A nanobody against the flagellar regulator FlaF

The target is flagellar biosynthesis regulatory protein FlaF from Hyphomicrobiales: MRSAAQAYKNVSRQTSSPRELEASLLLQAAARLQAVQENWDSDNGARAKLDDALLYNRKLWSVFVGDMADASHPMPRELRQNFLNIGLFVMNHTVTVMSNPQPERLGSLININREIAAGLLGRA

The starting binder is a nanobody (VHH): QVQLQESGGGLVQPGGSLRLSCTASESNGFIFEMGWYRQISGKERELVARINIGTGSADYSDSVKGRFTITRDNTKNTVYLQMNSLKRGDTAVYYCNALALGRSRQLNIWGQGTQVTVSS

In silico complex, binder last:
Amino acid sequence: MRSAAQAYKNVSRQTSSPRELEASLLLQAAARLQAVQENWDSDNGARAKLDDALLYNRKLWSVFVGDMADASHPMPRELRQNFLNIGLFVMNHTVTVMSNPQPERLGSLININREIAAGLLGRA
Amino acid sequence: QVQLQESGGGLVQPGGSLRLSCTASESNGFIFEMGWYRQISGKERELVARINIGTGSADYSDSVKGRFTITRDNTKNTVYLQMNSLKRGDTAVYYCNALALGRSRQLNIWGQGTQVTVSS
Repeated sequence: MRSAAQAYKNVSRQTSSPRELEASLLLQAAARLQAVQENWDSDNGARAKLDDALLYNRKLWSVFVGDMADASHPMPRELRQNFLNIGLFVMNHTVTVMSNPQPERLGSLININREIAAGLLGRA
Repeated sequence: QVQLQESGGGLVQPGGSLRLSCTASESNGFIFEMGWYRQISGKERELVARINIGTGSADYSDSVKGRFTITRDNTKNTVYLQMNSLKRGDTAVYYCNALALGRSRQLNIWGQGTQVTVSS
């Protein structure tokens, strides 16, 4: 039987399953976008923070899309296709927000990330 | 594949300063954490500092708190380690490390290491 002290002897940077890691990154990206949304009328640099948050989220989604496009991925085809369709929306909507920034336009990206993260955690 | 390019090591007197930098090359992975580890001669590699790329939150080993600062520049995929008030005990090979998400798995990437020598 392991003690709590023994559990802390081995420092580990990864304790999450792949789905937990993916969900946590989606939620982190959503939190960055929400912070931009909530501080929209801030000082100079607000546009750079918006662009950084959008590009961070887009990069995350490009990895997910590349992963789901692989037919050998263990997720069922229907779920992979749904994930890919959402990824396409994310890519296109990111361009839209960057070209015409408005705080309400971040809402769909934030909600998508939260819903996908919840699905990853609930379907594990 | 993510590759890490380190620079900034060298020889310095006790009390001096150095700044290390580490740049991640363009890759198919999503880097979410970067940091620095060091290997003091005859010892195992140990954490020095790490930073969450998304939030900017940084974490330090007790031996360097208050003396070392890790920062990020997301536009360049680069992290910096500012090392102040260097001591002879800081002499080590310093390795850049990155954690990335790729193909539904975590990737753990290491640089080649850069020597830091603190000697009077």

The site is largely helical. Target L21, L25, Y56, L60, V63 and F64 form a hydrophobic patch, which the binder covers with F30 and F32 from CDR1 and L101 from CDR3. Around it, target R13, R32, K59 and D67 offer polar contacts. Numbering is sequential along each chain, not by an antibody scheme. All structures and outcomes here are computer predictions, not measurements. Each step modifies the template, the best design up to that point.

1. F30Y+G54R+S104N ranks far lower than the starting design. The variant cannot be placed reliably, so only the old contacts offer clues. Binder F30 lies in the hydrophobic patch, where a hydroxyl may be unwelcome, and the backbone of CDR2's G54 hydrogen-bonds to target R32, which could repel another arginine.

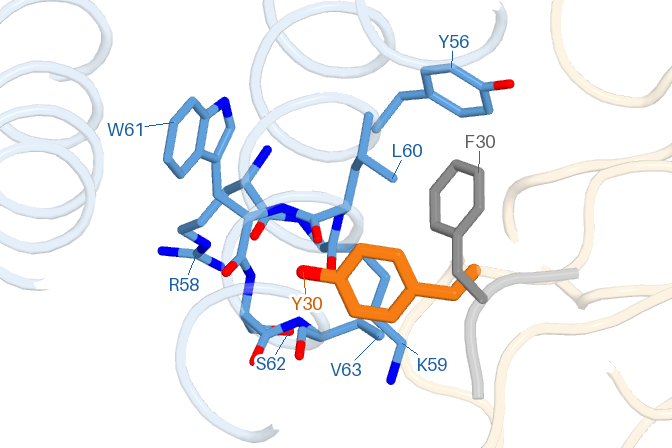
F30Y laid onto the earlier pose near target Y56, K59, L60 and V63, with the old side chain gray, the new one orange and target residues blue. In every panel, a dashed line is a polar contact in that particular model; the text follows the consensus of the predictions, so the two can differ.

2. F30L+F32Y+N108D is predicted to strengthen binding and becomes the template. Binder L30 keeps target Y56, K59 and L60 but gives up L25 and V63, while Y32 still covers target L21 and L25. In CDR3, D108 brings a negative charge just within reach of target R13. Binder N52, I53 and R72 gain contacts with target Q28, Y56 and D52, respectively. The smaller leucine may let CDR2 settle closer, though no substitution can be credited alone.

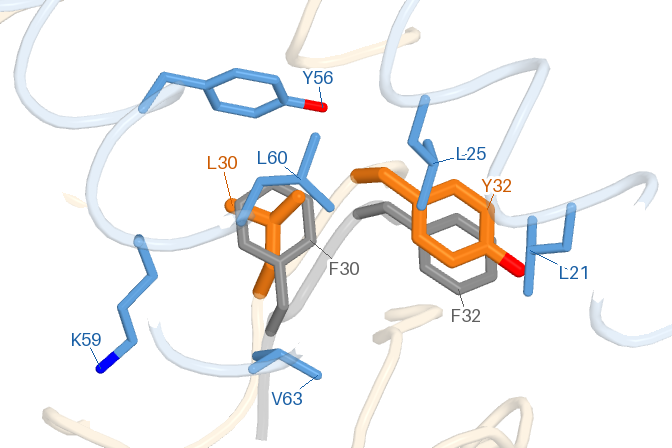
F30L and F32Y beside target L21, L25, Y56, K59, L60 and V63.

3. With Y32R+N52D+T55I, predicted binding is much weaker. No dependable pose emerges. Binder R32 would put a charge against the target's leucines, and CDR2 loses the side chains that hydrogen-bond to and lean on target Q28. Either could contribute.

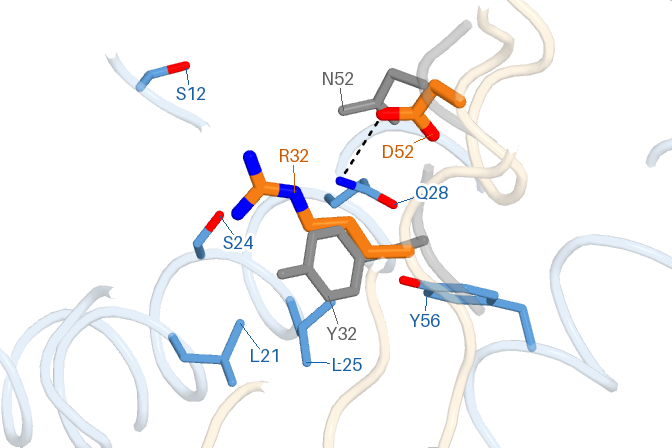
Y32R and N52D near target L21, L25, Q28 and Y56.

4. Y32L+E33D+G54L ranks far below the template. The binding mode is uncertain. Binder E33 has no persistent contact in this template, so the likelier causes are losing the ring over target L21 and L25 or putting a greasy side chain beside target R32.

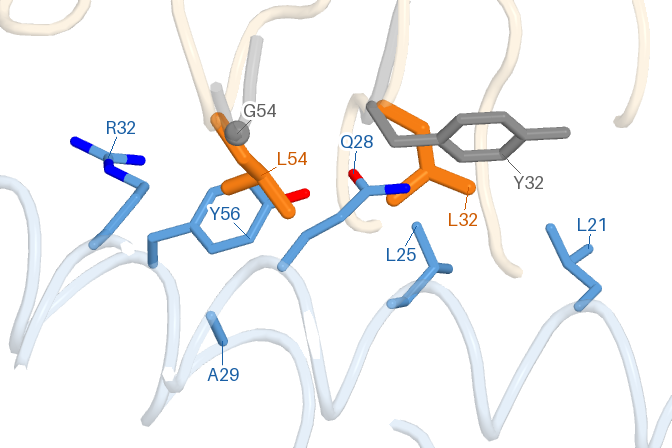
Y32L and G54L laid onto the earlier pose, near target L21, L25, Q28 and R32.

5. I53Q+L99W+S104Y is predicted to weaken binding sharply. The complex is too uncertain to read. Glutamine replaces a hydrophobic partner of target Y56, and large rings enter CDR3 near target R13 and D67, where they may not fit.

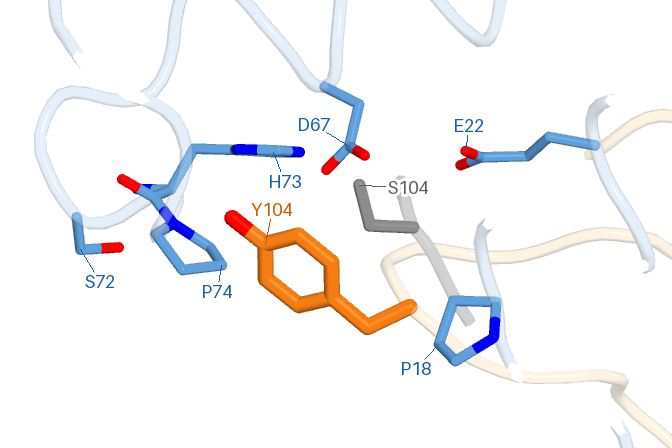
S104Y near target E22, D67 and H73.

6. G29V+N97L+D108S ranks about level with the template, which stays. In CDR1, V29 only grazes target K59 and V63, as glycine did. Target R13 loses its hydrogen bonds from binder position 97 and framework Y37, along with the nearby aspartate. Those contacts appear dispensable, unless valine compensates.

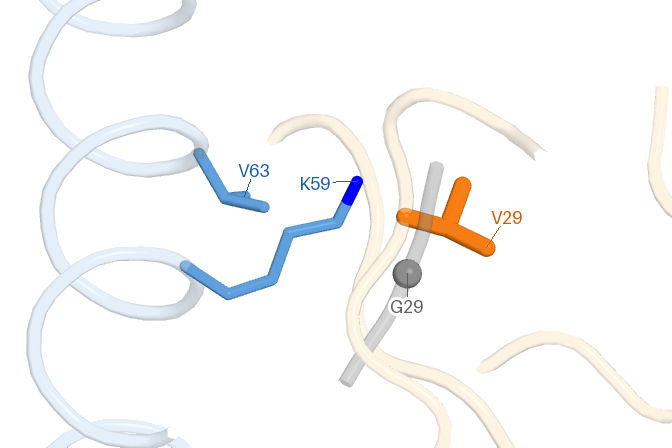
G29V beside target K59 and V63.

7. For S27I+Y32S+G54D, predicted binding is far weaker. The model finds no convincing placement. Binder S27 meets target K59 through its backbone, which isoleucine could in principle preserve, but serine at 32 would leave the target's leucines uncovered. An aspartate near target R32, attractive on paper, does not rescue the combination.

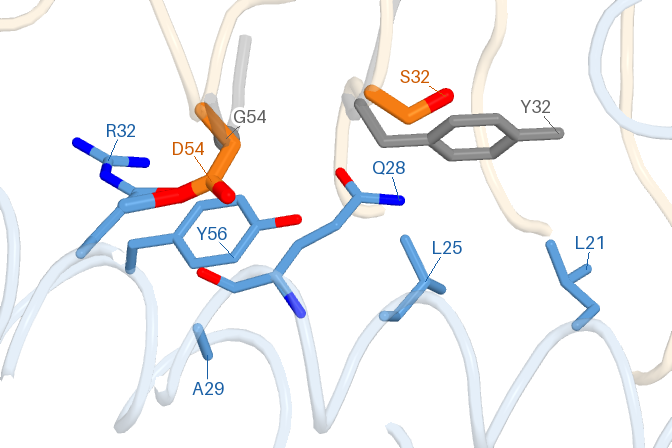
G54D and Y32S near target L21, L25, Q28 and R32.

8. G29A+L30F+S57I ranks lower. Binder A29 makes only glancing contact, and I57 in CDR2 makes nothing lasting. The restored F30 regains target L25, but binder N52 and I53 lose target Q28 and Y56. This reverses part of step 2 and suggests that the ring's extra packing comes at CDR2's expense.

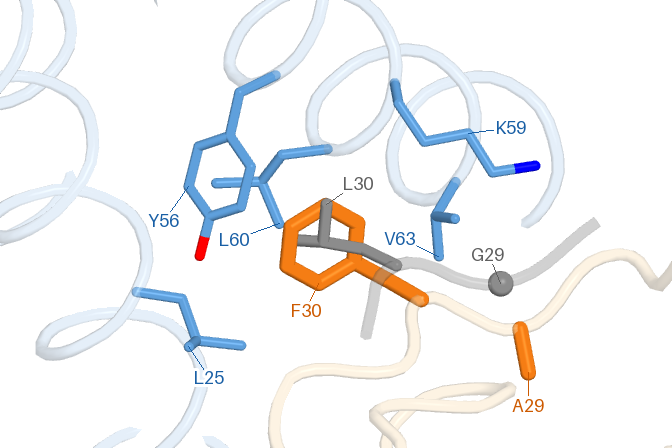
L30F and G29A beside target L25, Y56, K59, L60 and V63.

9. L30F+G54V+Q106P is predicted to weaken binding greatly. There is no trustworthy pose to inspect. Alongside the phenylalanine, a branched valine may crowd target R32, and proline could distort CDR3 where Q106 brushes target R13 and L21.

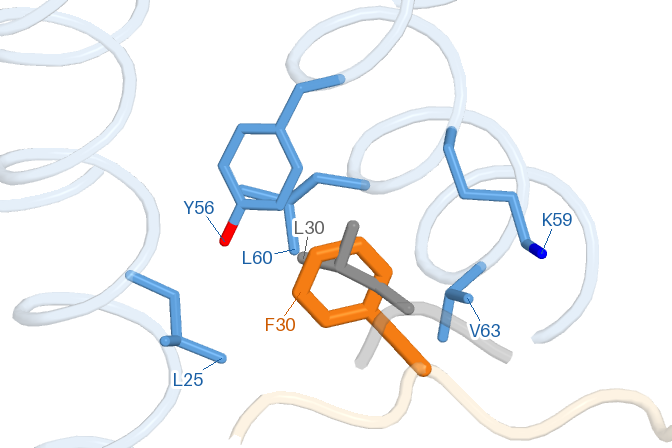
L30F near target L25, Y56, K59, L60 and V63.

10. N28Y+E33K+Q106W ranks much lower. Its docking is unresolved, and the old contacts explain little, since these binder residues touch the target lightly at most. Added bulk or a lysine near target R13 might be responsible.

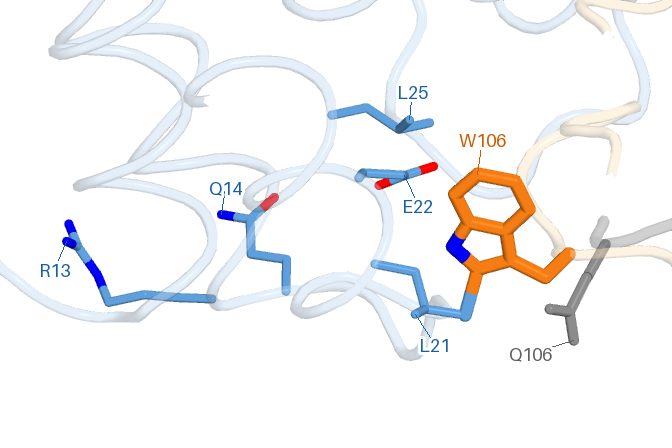
Q106W near target R13, L21, E22 and L25.

11. With G29A+G54N+S104G, predicted binding is stronger, and this becomes the template. Binder N54 keeps the backbone bond to target R32, adds hydrogen bonds to R32 and the backbone of target Q28, and rests against target Y56. A compact amide, able to donate and accept, seems suited to this spot. Binder G104 gives up serine's side-chain bond to target D67 but retains the backbone bond, and binder R103 adds its own. Meanwhile, binder T55 leaves target Q28 and A29 stays peripheral. These substitutions share the credit.

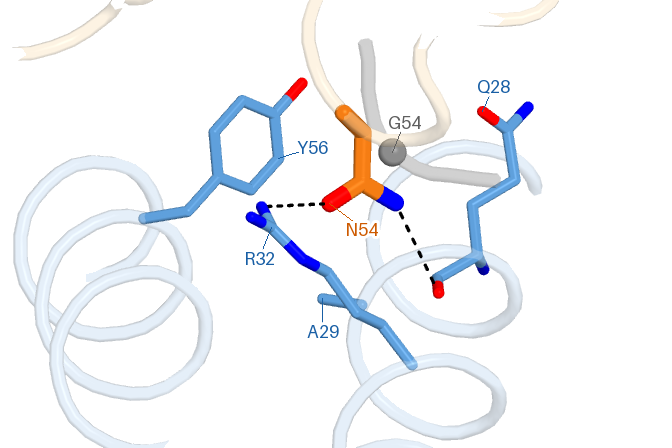
G54N among target Q28, A29, R32 and Y56.

12. T55D ranks higher and is carried forward as the template. The threonine had no lasting contact left. The aspartate only skims target R32, while binder N54 now packs against that arginine. This gain belongs to a single substitution, and plausibly reflects charge attraction, which can act without a close salt bridge.

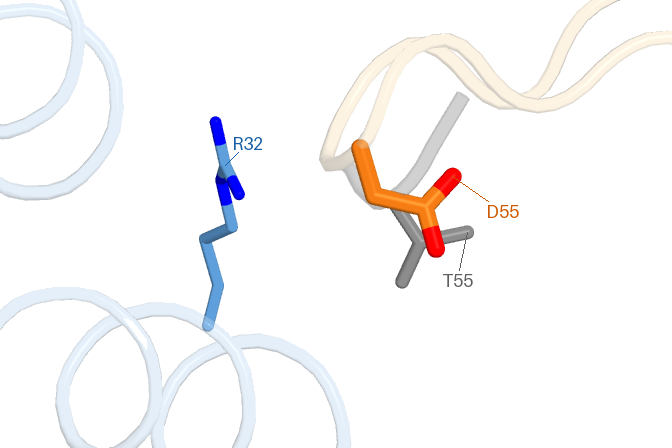
T55D beside target R32.

13. S27G+L101F+G104S is predicted to weaken binding. Binder G27 retains the backbone bond to target K59, F101 extends leucine's footprint to target L60 and F64, and S104 recovers its side-chain bond to target D67. Yet binder I53 loses target Y56. As in step 8, a larger residue on the patch may unseat CDR2, so added contacts need not mean a better fit.

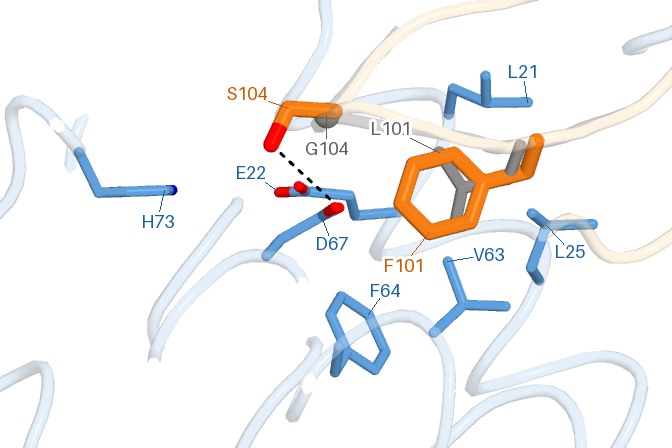
L101F and G104S near target L21, L25, V63, F64 and D67.

14. A29P+I53L+N97K ranks far lower. Binder P29 remains marginal, L53 only brushes target Y56 where isoleucine sat against it, and K97 drops the hydrogen bond to target R13. Binder Y37, N54 and G104 also lose contacts. Step 6 tolerated losing the R13 bonds, so lysine's charge, proline's rigidity or the altered shape at 53 seem likelier causes.

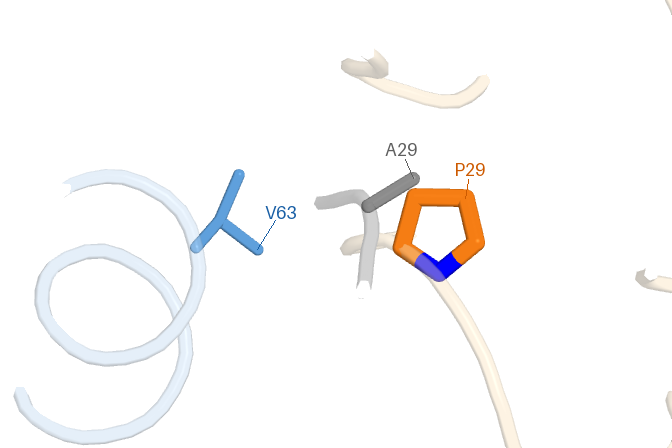
A29P beside target V63.

15. For L30F+E33I+N54G, predicted binding is much weaker. Binder F30 again reaches target L25 and V63, and again binder I53 loses target Y56. Isoleucine at 33 forfeits glutamate's hydrogen bond to target S12, and G54 is left with only a backbone bond to target R32. The result fits the benefits inferred for L30 and N54 without separating them.

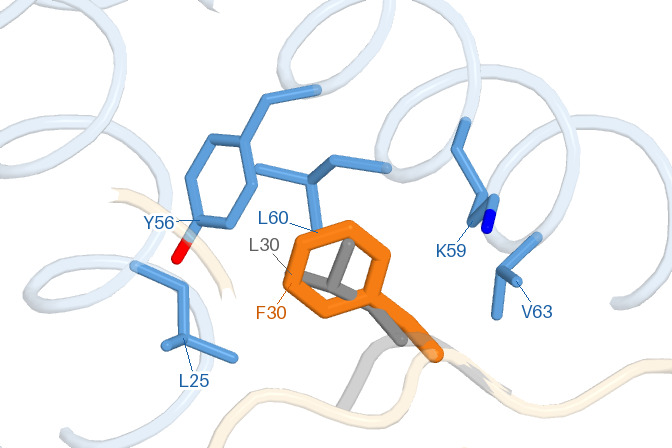
L30F against target L25, Y56, K59, L60 and V63.

16. G104I ranks far lower on its own. The isoleucine presses on target D67, and the backbone hydrogen bond disappears. Binder L101 also loses target L21, and binder R72 its salt bridge to target D52. A bulky hydrophobe probably pushes CDR3 off this acidic edge, which accommodates glycine or serine.

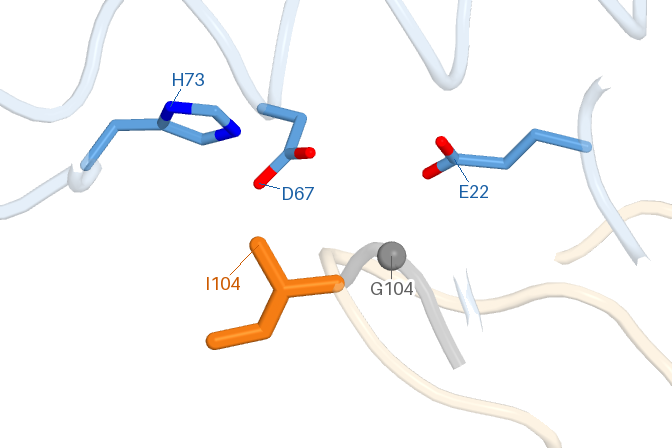
G104I near target E22, D67 and H73.

17. G102Y leaves predicted binding essentially unchanged, and the template stays. Tyrosine, like glycine, just grazes target V63, so this CDR3 position seems to have room for a ring but little use for it.

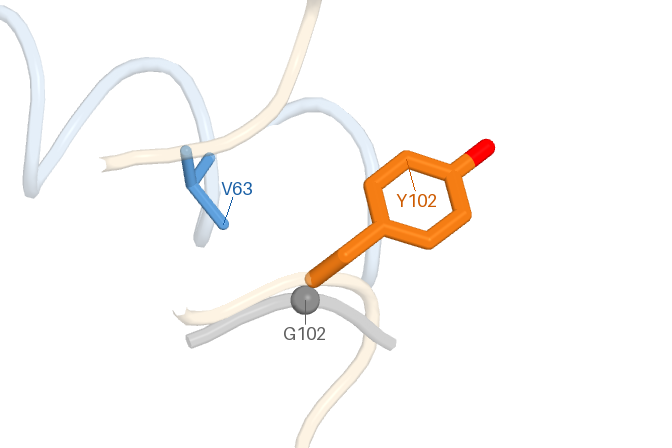
G102Y beside target V63.

18. R50I ranks about the same as the template and is not adopted. This CDR2 position trades a hydrogen bond to target S12 for a faint touch on target Y8, suggesting that the bond contributes little.

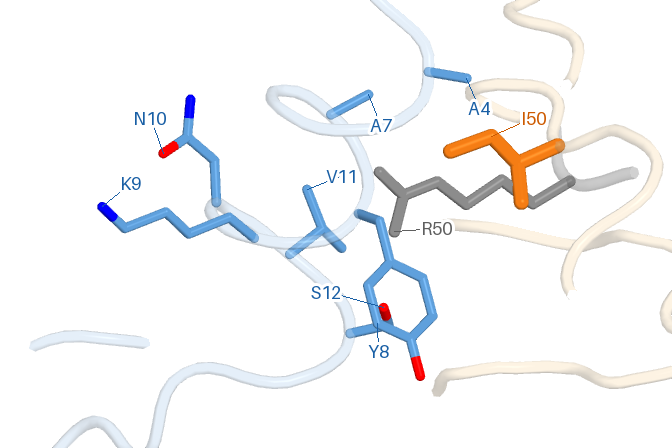
R50I near target Y8, K9 and S12.

The best design is the one from step 12, which carries G29A+F30L+F32Y+G54N+T55D+S104G+N108D and ranks far higher than the start, with a confidently predicted interface: QVQLQESGGGLVQPGGSLRLSCTASESNALIYEMGWYRQISGKERELVARININDGSADYSDSVKGRFTITRDNTKNTVYLQMNSLKRGDTAVYYCNALALGRGRQLDIWGQGTQVTVSS

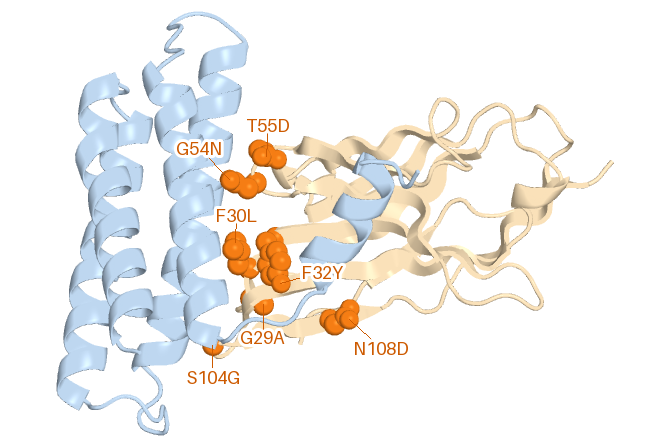
The whole final complex, with the target pale blue, the binder pale orange and side chains that differ from the start as orange spheres.

The predictions favor covering FlaF's hydrophobic patch with side chains of the right size. On the binder, that means leucine at 30 against target Y56, K59 and L60, an aromatic at 32 over target L21 and L25, isoleucine at 53 on target Y56, and leucine at 101 across target L21, E22, L25 and V63. Variants that introduce phenylalanine at 30 or 101, or remove the ring at 32, all rank lower, though always with other substitutions present.

Around the patch, the predictions favor asparagine at binder 54, between target Q28, R32 and Y56, and aspartate at binder 55 near target R32. Binder 104 should stay small, so that the CDR3 backbone can hydrogen-bond to target D67. The contacts with target S12 and R13, including the final design's salt bridge from D108, appear more negotiable, as does the side chain at binder 102. The clearest thing to avoid is hydrophobic bulk at 104. Large or greasy residues at 54 and added positive charge near the target's arginines are also suspect, on less direct evidence.